Minibinder design against a LysR family transcriptional regulator

The target is a LysR family transcriptional regulator from Eubacteriales, possibly a single domain of it.

Target sequence: MVKPMMTVDDVAEVLAYSKSHSYKIIERLNKELESKGYLTRPGMISRKYFYERTGLEMPPEEKGGTANEG

Starting binder: SSEDEAEIKELMREIFGKNAEDYLDMEKASPQLKKAALALFRPLLKEYKKNGKKLTADAVREIFEAFKKENPNIAIVFEYLIEKYIERLEQ

Here is the predicted structure of the unmutated complex.
């Protein structure tokens, strides 16, 4: 099972960005969610929303159908 | 090409500043993310070279708007950086 929320470190790893820059991306995504009536936490973003909103493909290990690859 | 990649690295340093590699590491970026970055940076590079290694805020704005039209979802990954760069160009 993958975590339903991504941290700044998780986003930085996916985007190959600094933590500071990744925090700004999470902030913008959370502002979008807040405008839609959702509650959010600083420095954390819904994994589902992150991939849906950016259009990035979720790695196979994160797709929620398989808990383990090894 | 390898020449384009070296020139794109130079442009990324212009856009991101001294620590460009700390902001976007193309070697670690997924193929999808790398493809999107190149779709933005190649037009920027073309304009940069055309104008003697200079970009204007208006040119960057126009290129990014075109990028957003073709790449509406992934553009949010680049939006903050481009906005900050435009601000520096307009200071």
């Amino acid at each position: 099972m993958v975590k339903p929320m991504m941290t700044v470190d998780d986003v930085a790893e996916v985007l190959a960005y600094s933590k500071s820059h990744s925090y700004k991306i999470i902030e913008r995504l959370n502002k979008e969610l807040e405008s839609k009536g959702y509650l959010t936490r600083p420095g954390m973003i819904s994994r589902k929303y992150f991939y849906e909103r950016t259009g990035l493909e979720m790695p196979p290990e994160e797709k929620g159908g398989t808990a383990n690859e090894g | 090409s390898s020449e384009d990649e070296a020139e794109i690295k130079e442009l990324m340093r212009e856009i991101f500043g001294k620590n460009a590699e700390d902001y976007l590491d193309m070697e670690k970026a997924s193929p999808q993310l790398k493809k999107a970055a190149l779709a933005l940076f190649r037009p920027l590079l073309k304009e940069y070279k055309k104008n003697g290694k200079k970009l204007t805020a208006d040119a960057v704005r126009e290129i990014f708007e075109a990028f957003k039209k073709e790449n509406p979802n992934i553009a949010i990954v680049f939006e903050y950086l481009i906005e900050k760069y435009i601000e520096r160009l307009e200071q």

All structures and binding outcomes here are computational predictions, and none has been measured.

Trial 1 changes the starting binder with L33->S, N73->Q and I74->M, and predicted affinity is far lower. In the parent, L33 rests against target L15, N73 and I74 make backbone hydrogen bonds to target R53 and T54, and I74 also meets target T54 and L56. The variant cannot be placed reliably on the target. Serine removes hydrophobic bulk, a plausible cost, but any of the swaps could be responsible.

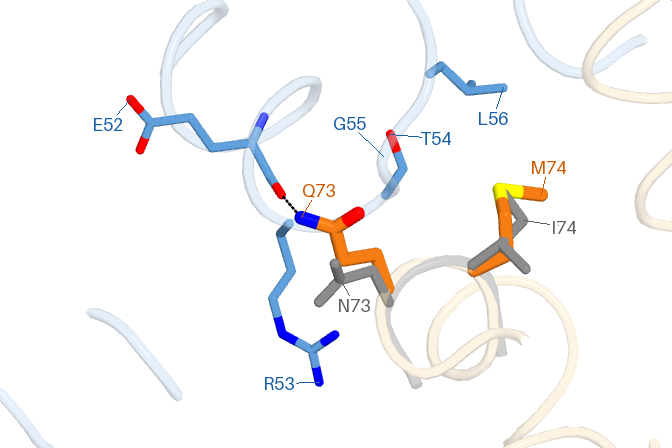
N73->Q and I74->M near target E52 to L56, with old side chains in gray, new ones in orange and target residues in blue. In every panel, a dashed line is a polar contact in that particular model; the description keeps to bonds found in a majority of the models.

Trial 2 makes Y23->E, D25->E and L81->M, and comes out ahead in the prediction. In helix 2, Y23 only grazes target A16 and Y17, whereas E23 hydrogen bonds to target S18 through both backbone and side chain. E25 keeps the backbone bond to target A16, and M81 touches target H21 more lightly than leucine does. The new bonds to the target's serine are the likeliest source of the gain. This design becomes the parent.

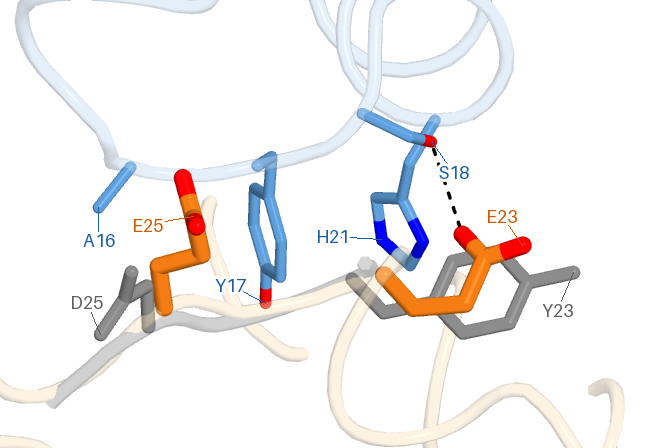
Y23->E and D25->E with target A16, Y17, S18 and H21.

Trial 3 tries L24->I, A29->Y and F78->E, and the predicted effect is negative. I24 keeps leucine's contact with target Y17 but gives up target A16, which Y29 now covers. E78 hydrogen bonds to target Y17, while binder V77 loses both its backbone bond and its packing with that tyrosine. The new polar contact may be poor payment for what V77 loses. The parent stays.

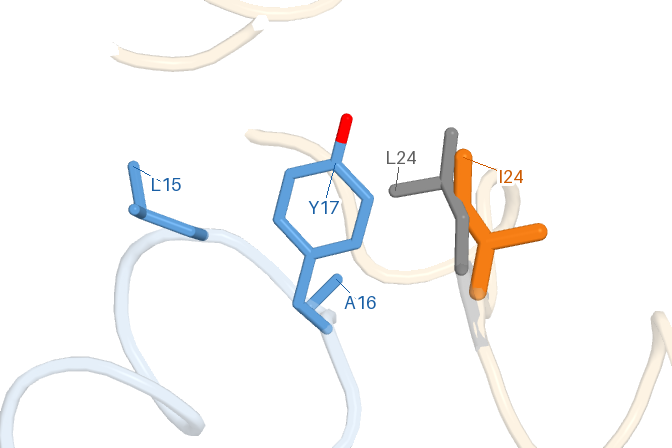
L24->I with target L15, A16 and Y17.

Trial 4 introduces N19->E, F41->Y and N73->K, which together are predicted to strengthen binding. Positions 19 and 41 make no lasting contact with the target before or after. K73, in helix 5, keeps the backbone bond to target R53, adds a hydrogen bond to the backbone of target E52, and lies against target G55 instead of T54. Binder I76 picks up target T54 as I74 lets go of it, and binder F16 leaves target Y17. Lysine's long reach and terminal amine plausibly suit the exposed carbonyls at the end of this target helix, though the swap is not tested alone. All three swaps carry forward.

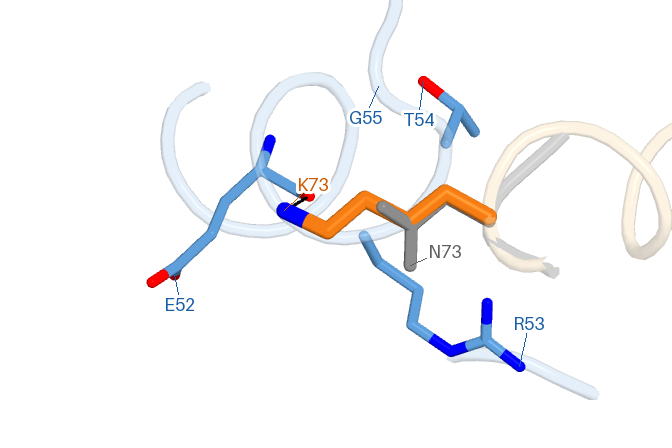
N73->K with target E52, R53, T54 and G55.

Trial 5, with F16->M, D22->N and E23->D, is expected to be a weaker binder. In the parent, D22 and E23 hydrogen bond to target S18, and E23 also to target H21. Neither replacement holds on to the target, and binder L24 and E25 lose their contacts with target Y17 and A16. M16 meets target Y17 where phenylalanine meets target H21. Removing one charge and shortening the neighboring acid seems to release helix 2, and the swaps are dropped.

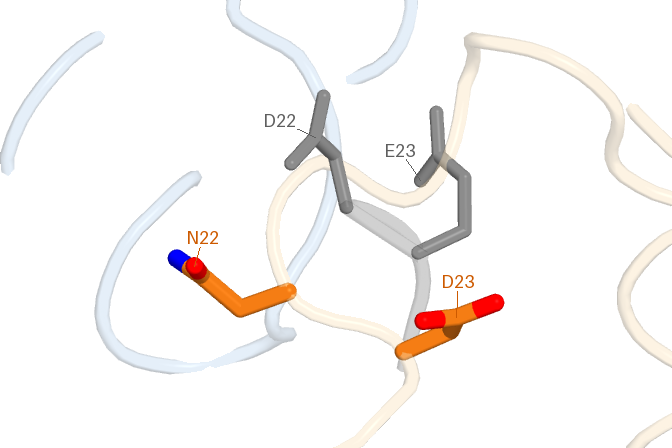
E23->D and D22->N, with the old binder laid onto the new pose and no target residue near enough to draw.

Trial 6 combines K73->R, F78->W and Y80->F, and falls far behind in the prediction. R73 still bonds to the backbone of target E52, but the backbone bond to target R53 is gone. F80, lacking tyrosine's hydroxyl, stays against target K24 and R28 but loses target H21. W78 remains at the fringe of target Y17, and binder V77 separates from target T54. These conservative swaps may unsettle helix 5 in several places at once. The parent is unchanged.

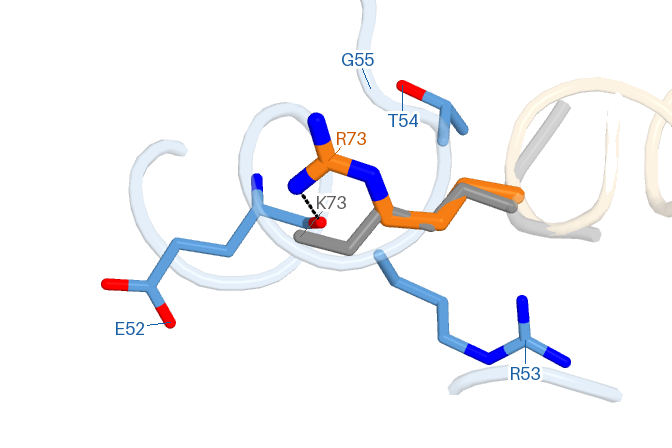
K73->R with target E52, R53, T54 and G55.

Trial 7 makes E3->K, E27->M and E83->V, and predicted affinity is higher. None of the new side chains engages the target, and V83 gives up a salt bridge to target R28. Binder D22 gains packing with target Y17 and S18 and a side-chain bond to the S18 backbone. Meanwhile, binder L24 leaves target Y17, and E25 and V77 lose backbone bonds to target A16 and Y17. The contacts do not clearly explain the gain, which may come from the binder's reduced negative charge or a reseating of helix 2. This is the new parent.

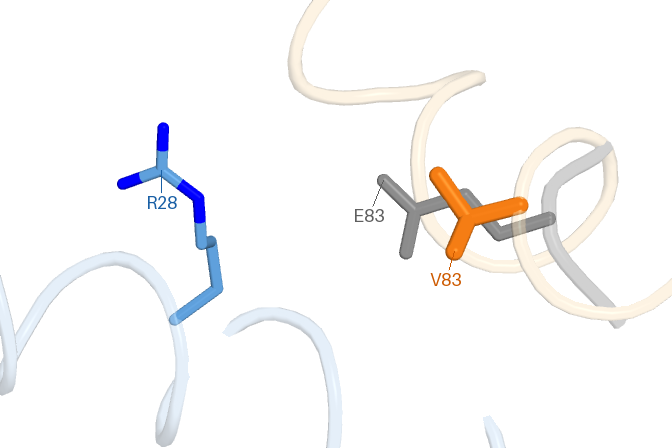
E83->V with target R28.

Trial 8 tests E25->L, Q32->R and E79->T, and the predicted effect is strongly negative. Q32, in helix 3, hydrogen bonds to the backbone of target G55 and E57, while R32 keeps only the contact with target L56. T79 still touches target R28 but cannot form a salt bridge. Position 25 merely brushes target A16 either way. The lost polar contacts probably outweigh a new backbone bond from binder P72 to target R53, and the parent stands.

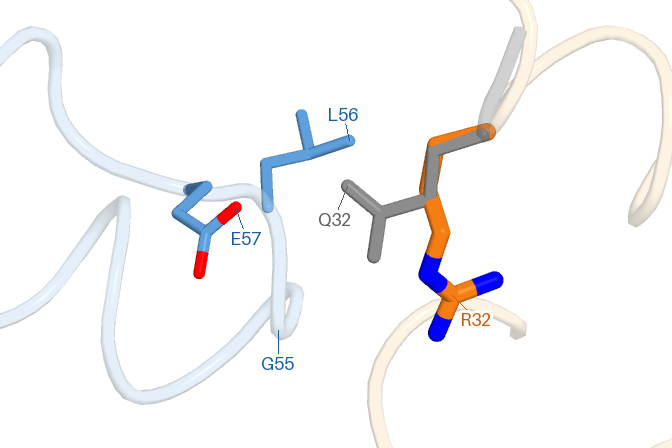
Q32->R with target G55, L56 and E57.

Trial 9 brings in E23->L, M26->V and Q32->K, and is expected to be a much weaker binder. L23 still lies against target Y17 but cannot make glutamate's hydrogen bond to it. V26 meets target L15 and A16 rather than Y17, and binder D22 loses its hold on target S18. K32 bonds to the backbone of target G55 but not E57. A glutamine amide can both donate and accept hydrogen bonds, which may suit this loop better than an amine that only donates. None of the swaps is kept.

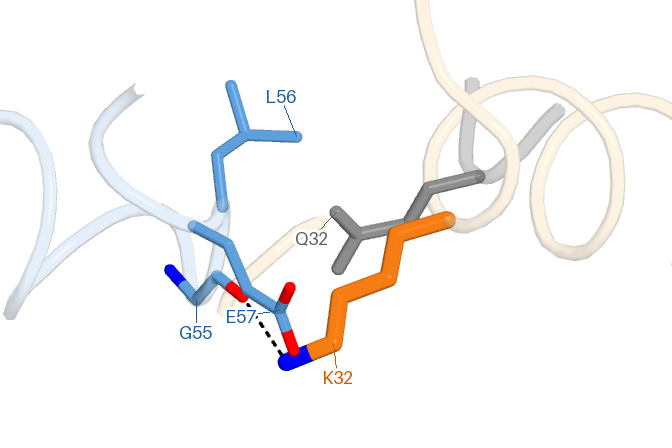
Q32->K with target G55, L56 and E57.

In trial 10, E23->D, L33->N and K73->R are predicted to weaken binding greatly. D23 preserves the contacts with target Y17. L33 sits against target L15 and L56, whereas polar N33 only skims target V14 and L56, and neighboring binder Q32 loses target G55 and L56. R73 again lacks the backbone bond to target R53. Taking leucine from a hydrophobic patch probably loosens helix 3, though the arginine may share the cost. The parent remains.

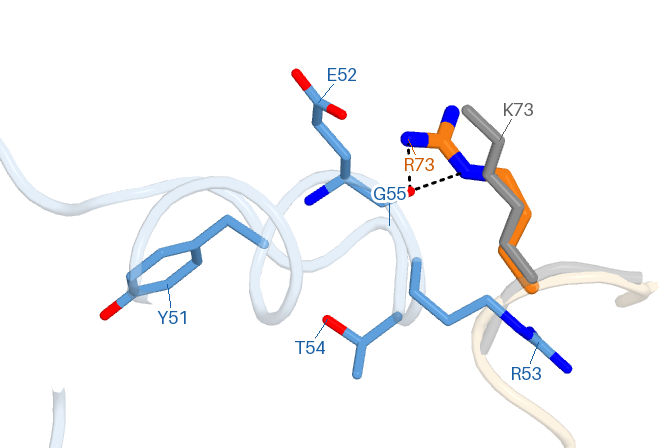
K73->R with target Y51 to G55.

Trial 11 carries D22->H, Q32->R and V77->Q, and predicted affinity drops steeply. No dependable complex emerges, so only the old contacts can be read. D22 bonds to target S18 and H21, Q32 bonds to the target's G55 to E57 loop, and V77 nestles among target L15, Y17 and T54. A larger, polar glutamine seems ill suited to that mostly nonpolar site, but three anchors change together. The variant is discarded.

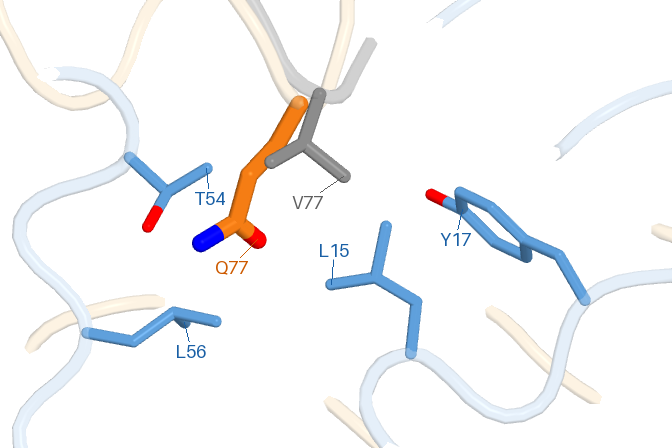
V77->Q with target L15, Y17, T54 and L56.

Trial 12 makes M26->I, P72->H and M81->H, and comes out far behind in the prediction. Each new residue keeps its predecessor's partner: I26 meets target Y17, H81 meets target H21, and H72, in a loop, stays marginally near target R53. Binder E23 loses its bond to target Y17 and E79 its packing with target R28, while V77 regains a backbone bond to target Y17. These modest changes do not explain so large a drop. The parent stays.

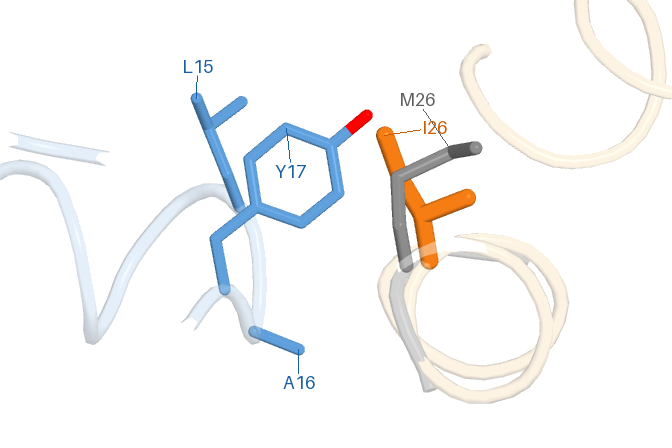
M26->I with target L15, A16 and Y17.

With D22->L, Q32->M and L33->Y, trial 13 has a strongly negative predicted effect. The binder finds no reliable position on the target. Leucine and methionine cannot reproduce the side-chain hydrogen bonds of D22 and Q32, and tyrosine may be too bulky for the space L33 fills beside target L15 and L56. The swaps are not retained.

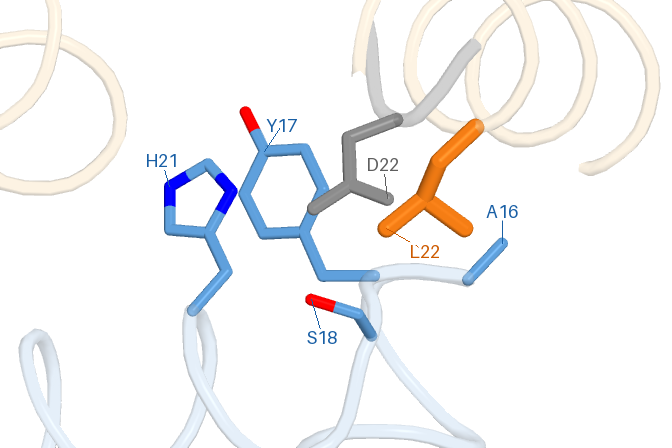
D22->L with target A16, Y17, S18 and H21, the variant laid onto the parent's pose.

Trial 14 uses E25->F, L33->V and K73->R, and predicted affinity is lower. F25 gains contact with target Y17, while binder D22 loses that tyrosine and its side-chain bonds to target S18. The shorter V33 reaches target L56 but not L15. This time R73 keeps the bond to target R53 and loses the one to target E52. Valine's hydrophobic character may explain why the decline is milder than in trial 10, although the other swaps differ too. The parent holds.

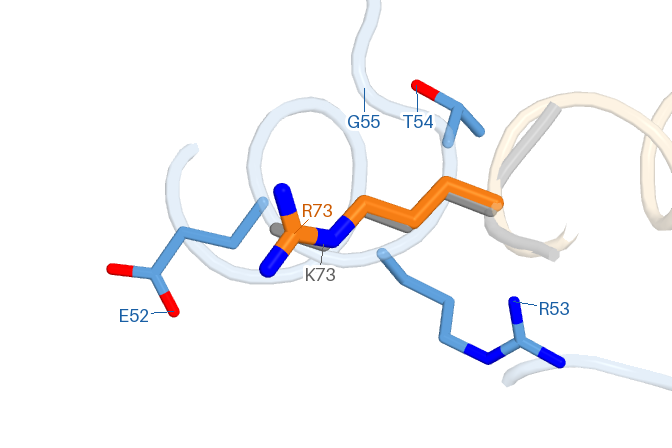
K73->R with target E52, R53, T54 and G55.

Trial 15 applies E23->Q, Q32->I and E79->K, and is predicted to weaken binding sharply. K79 places a positive charge beside target R28, probably turning an attraction into repulsion. I32 touches target L56 and E57 without the loop hydrogen bonds. Q23 no longer bonds to target Y17, and binder D22 loses its side-chain bonds to target S18. Extra packing by binder M26, I74 and I76 apparently cannot compensate, and the parent is kept.

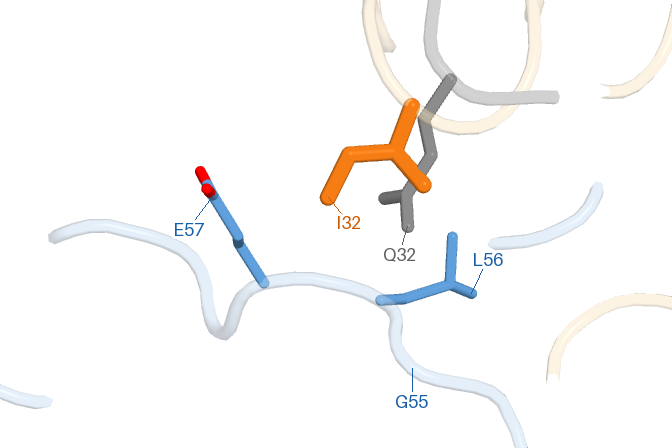
Q32->I with target G55, L56 and E57.

Trial 16, with D22->T, E25->L and E79->L, is expected to bind far more weakly. The binder shifts on the target. T22 makes none of aspartate's contacts, binder E23 leaves target Y17, and binder L33 leaves target L56. L25 stays peripheral, and L79 touches target R28 without pairing with its charge. Losing acidic anchors on both helix 2 and helix 5 may be what lets the binder slide. Nothing carries forward.

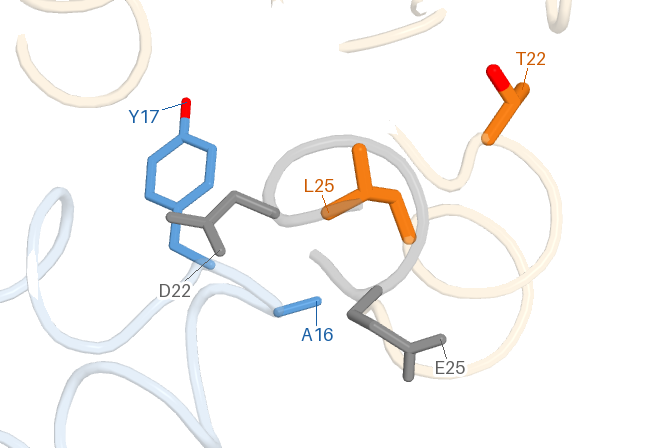
D22->T and E25->L with target A16 and Y17, the old binder laid onto the new pose.

Trial 17 makes A39->I, K73->D and Y80->S, and the predicted effect is heavily negative, with no trustworthy placement of the binder. A39 has no regular target partner in the parent. Aspartate at 73 cannot donate lysine's hydrogen bond to the backbone of target E52, and serine at 80 removes the ring that lies against target H21 and K24. Either could undermine helix 5. The parent is unchanged.

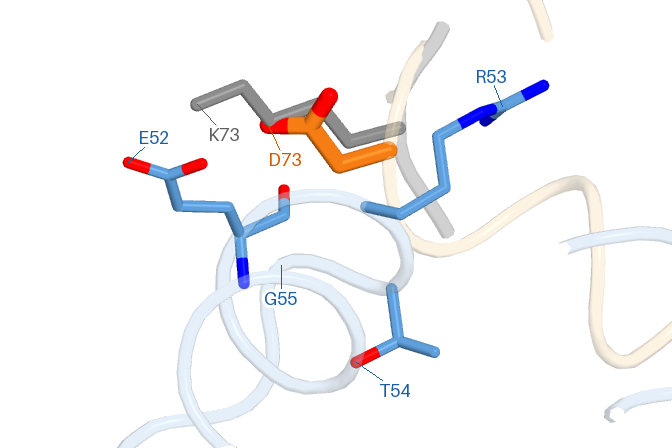
K73->D with target E52, R53, T54 and G55.

Trial 18 tries E23->L, E25->A and V77->A, and lands far behind in the prediction. A77 makes a backbone bond to target Y17 but loses valine's packing with target L15, Y17 and T54, probably leaving a gap. L23 scarcely reaches target Y17, A25 remains at the edge of target A16, and binder D22 loosens from target S18. These swaps are dropped as well.

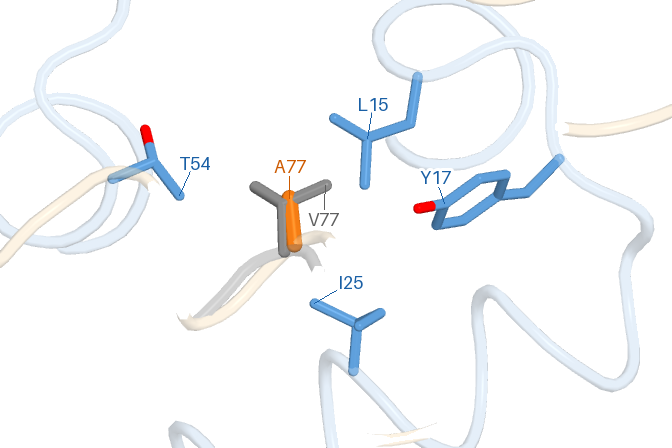
V77->A with target L15, Y17, I25 and T54.

The best design overall is the one from trial 7, which is predicted to bind far more strongly than the start and has a confidently modelled interface. It carries E3->K, N19->E, Y23->E, D25->E, E27->M, F41->Y, N73->K, L81->M and E83->V.

Final binder: SSKDEAEIKELMREIFGKEAEDELEMMKASPQLKKAALALYRPLLKEYKKNGKKLTADAVREIFEAFKKENPKIAIVFEYMIVKYIERLEQ

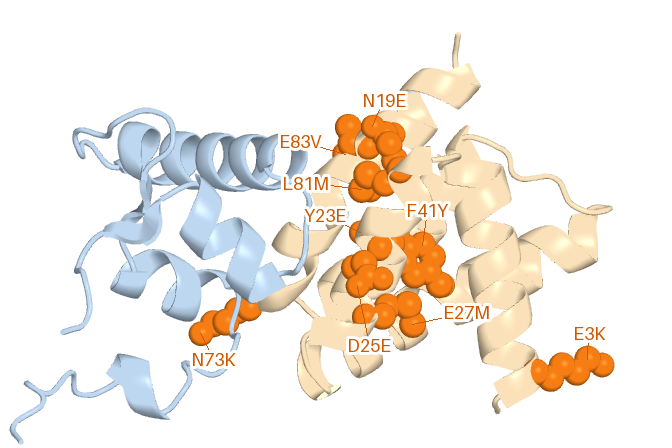
The final complex, with the target in pale blue, the binder in pale orange and side chains that differ from the start as orange spheres.

The predictions favor a hydrophobic center ringed by specific polar contacts, though swaps always come in groups and each position's role is inferred. The center wants medium-sized aliphatic side chains: binder L33 against target L15 and L56, and V77 against target L15, Y17 and T54. Binder M26 adds packing with target Y17, I74 with target L56, and I76 with target R28, R53 and T54. Binder Y80 lays an aromatic ring against target H21 and K24, with M81 also meeting H21.

Around this center, the predictions favor acids at binder 22 and 23 for target Y17, S18 and H21, and at binder 79 for target R28, while the acid at 83 appears dispensable. The target backbone from E52 to E57 is best served by hydrogen bonds from binder Q32, K73 and the main chain of I74. The changes to avoid are smaller, polar or bulky residues at 33 and 77, hydrophobic or basic replacements for Q32, and loss of the acids at 22, 23 and 79. Even close substitutes deserve caution, since every variant with arginine at 73 or aspartate at 23 comes out behind in the prediction.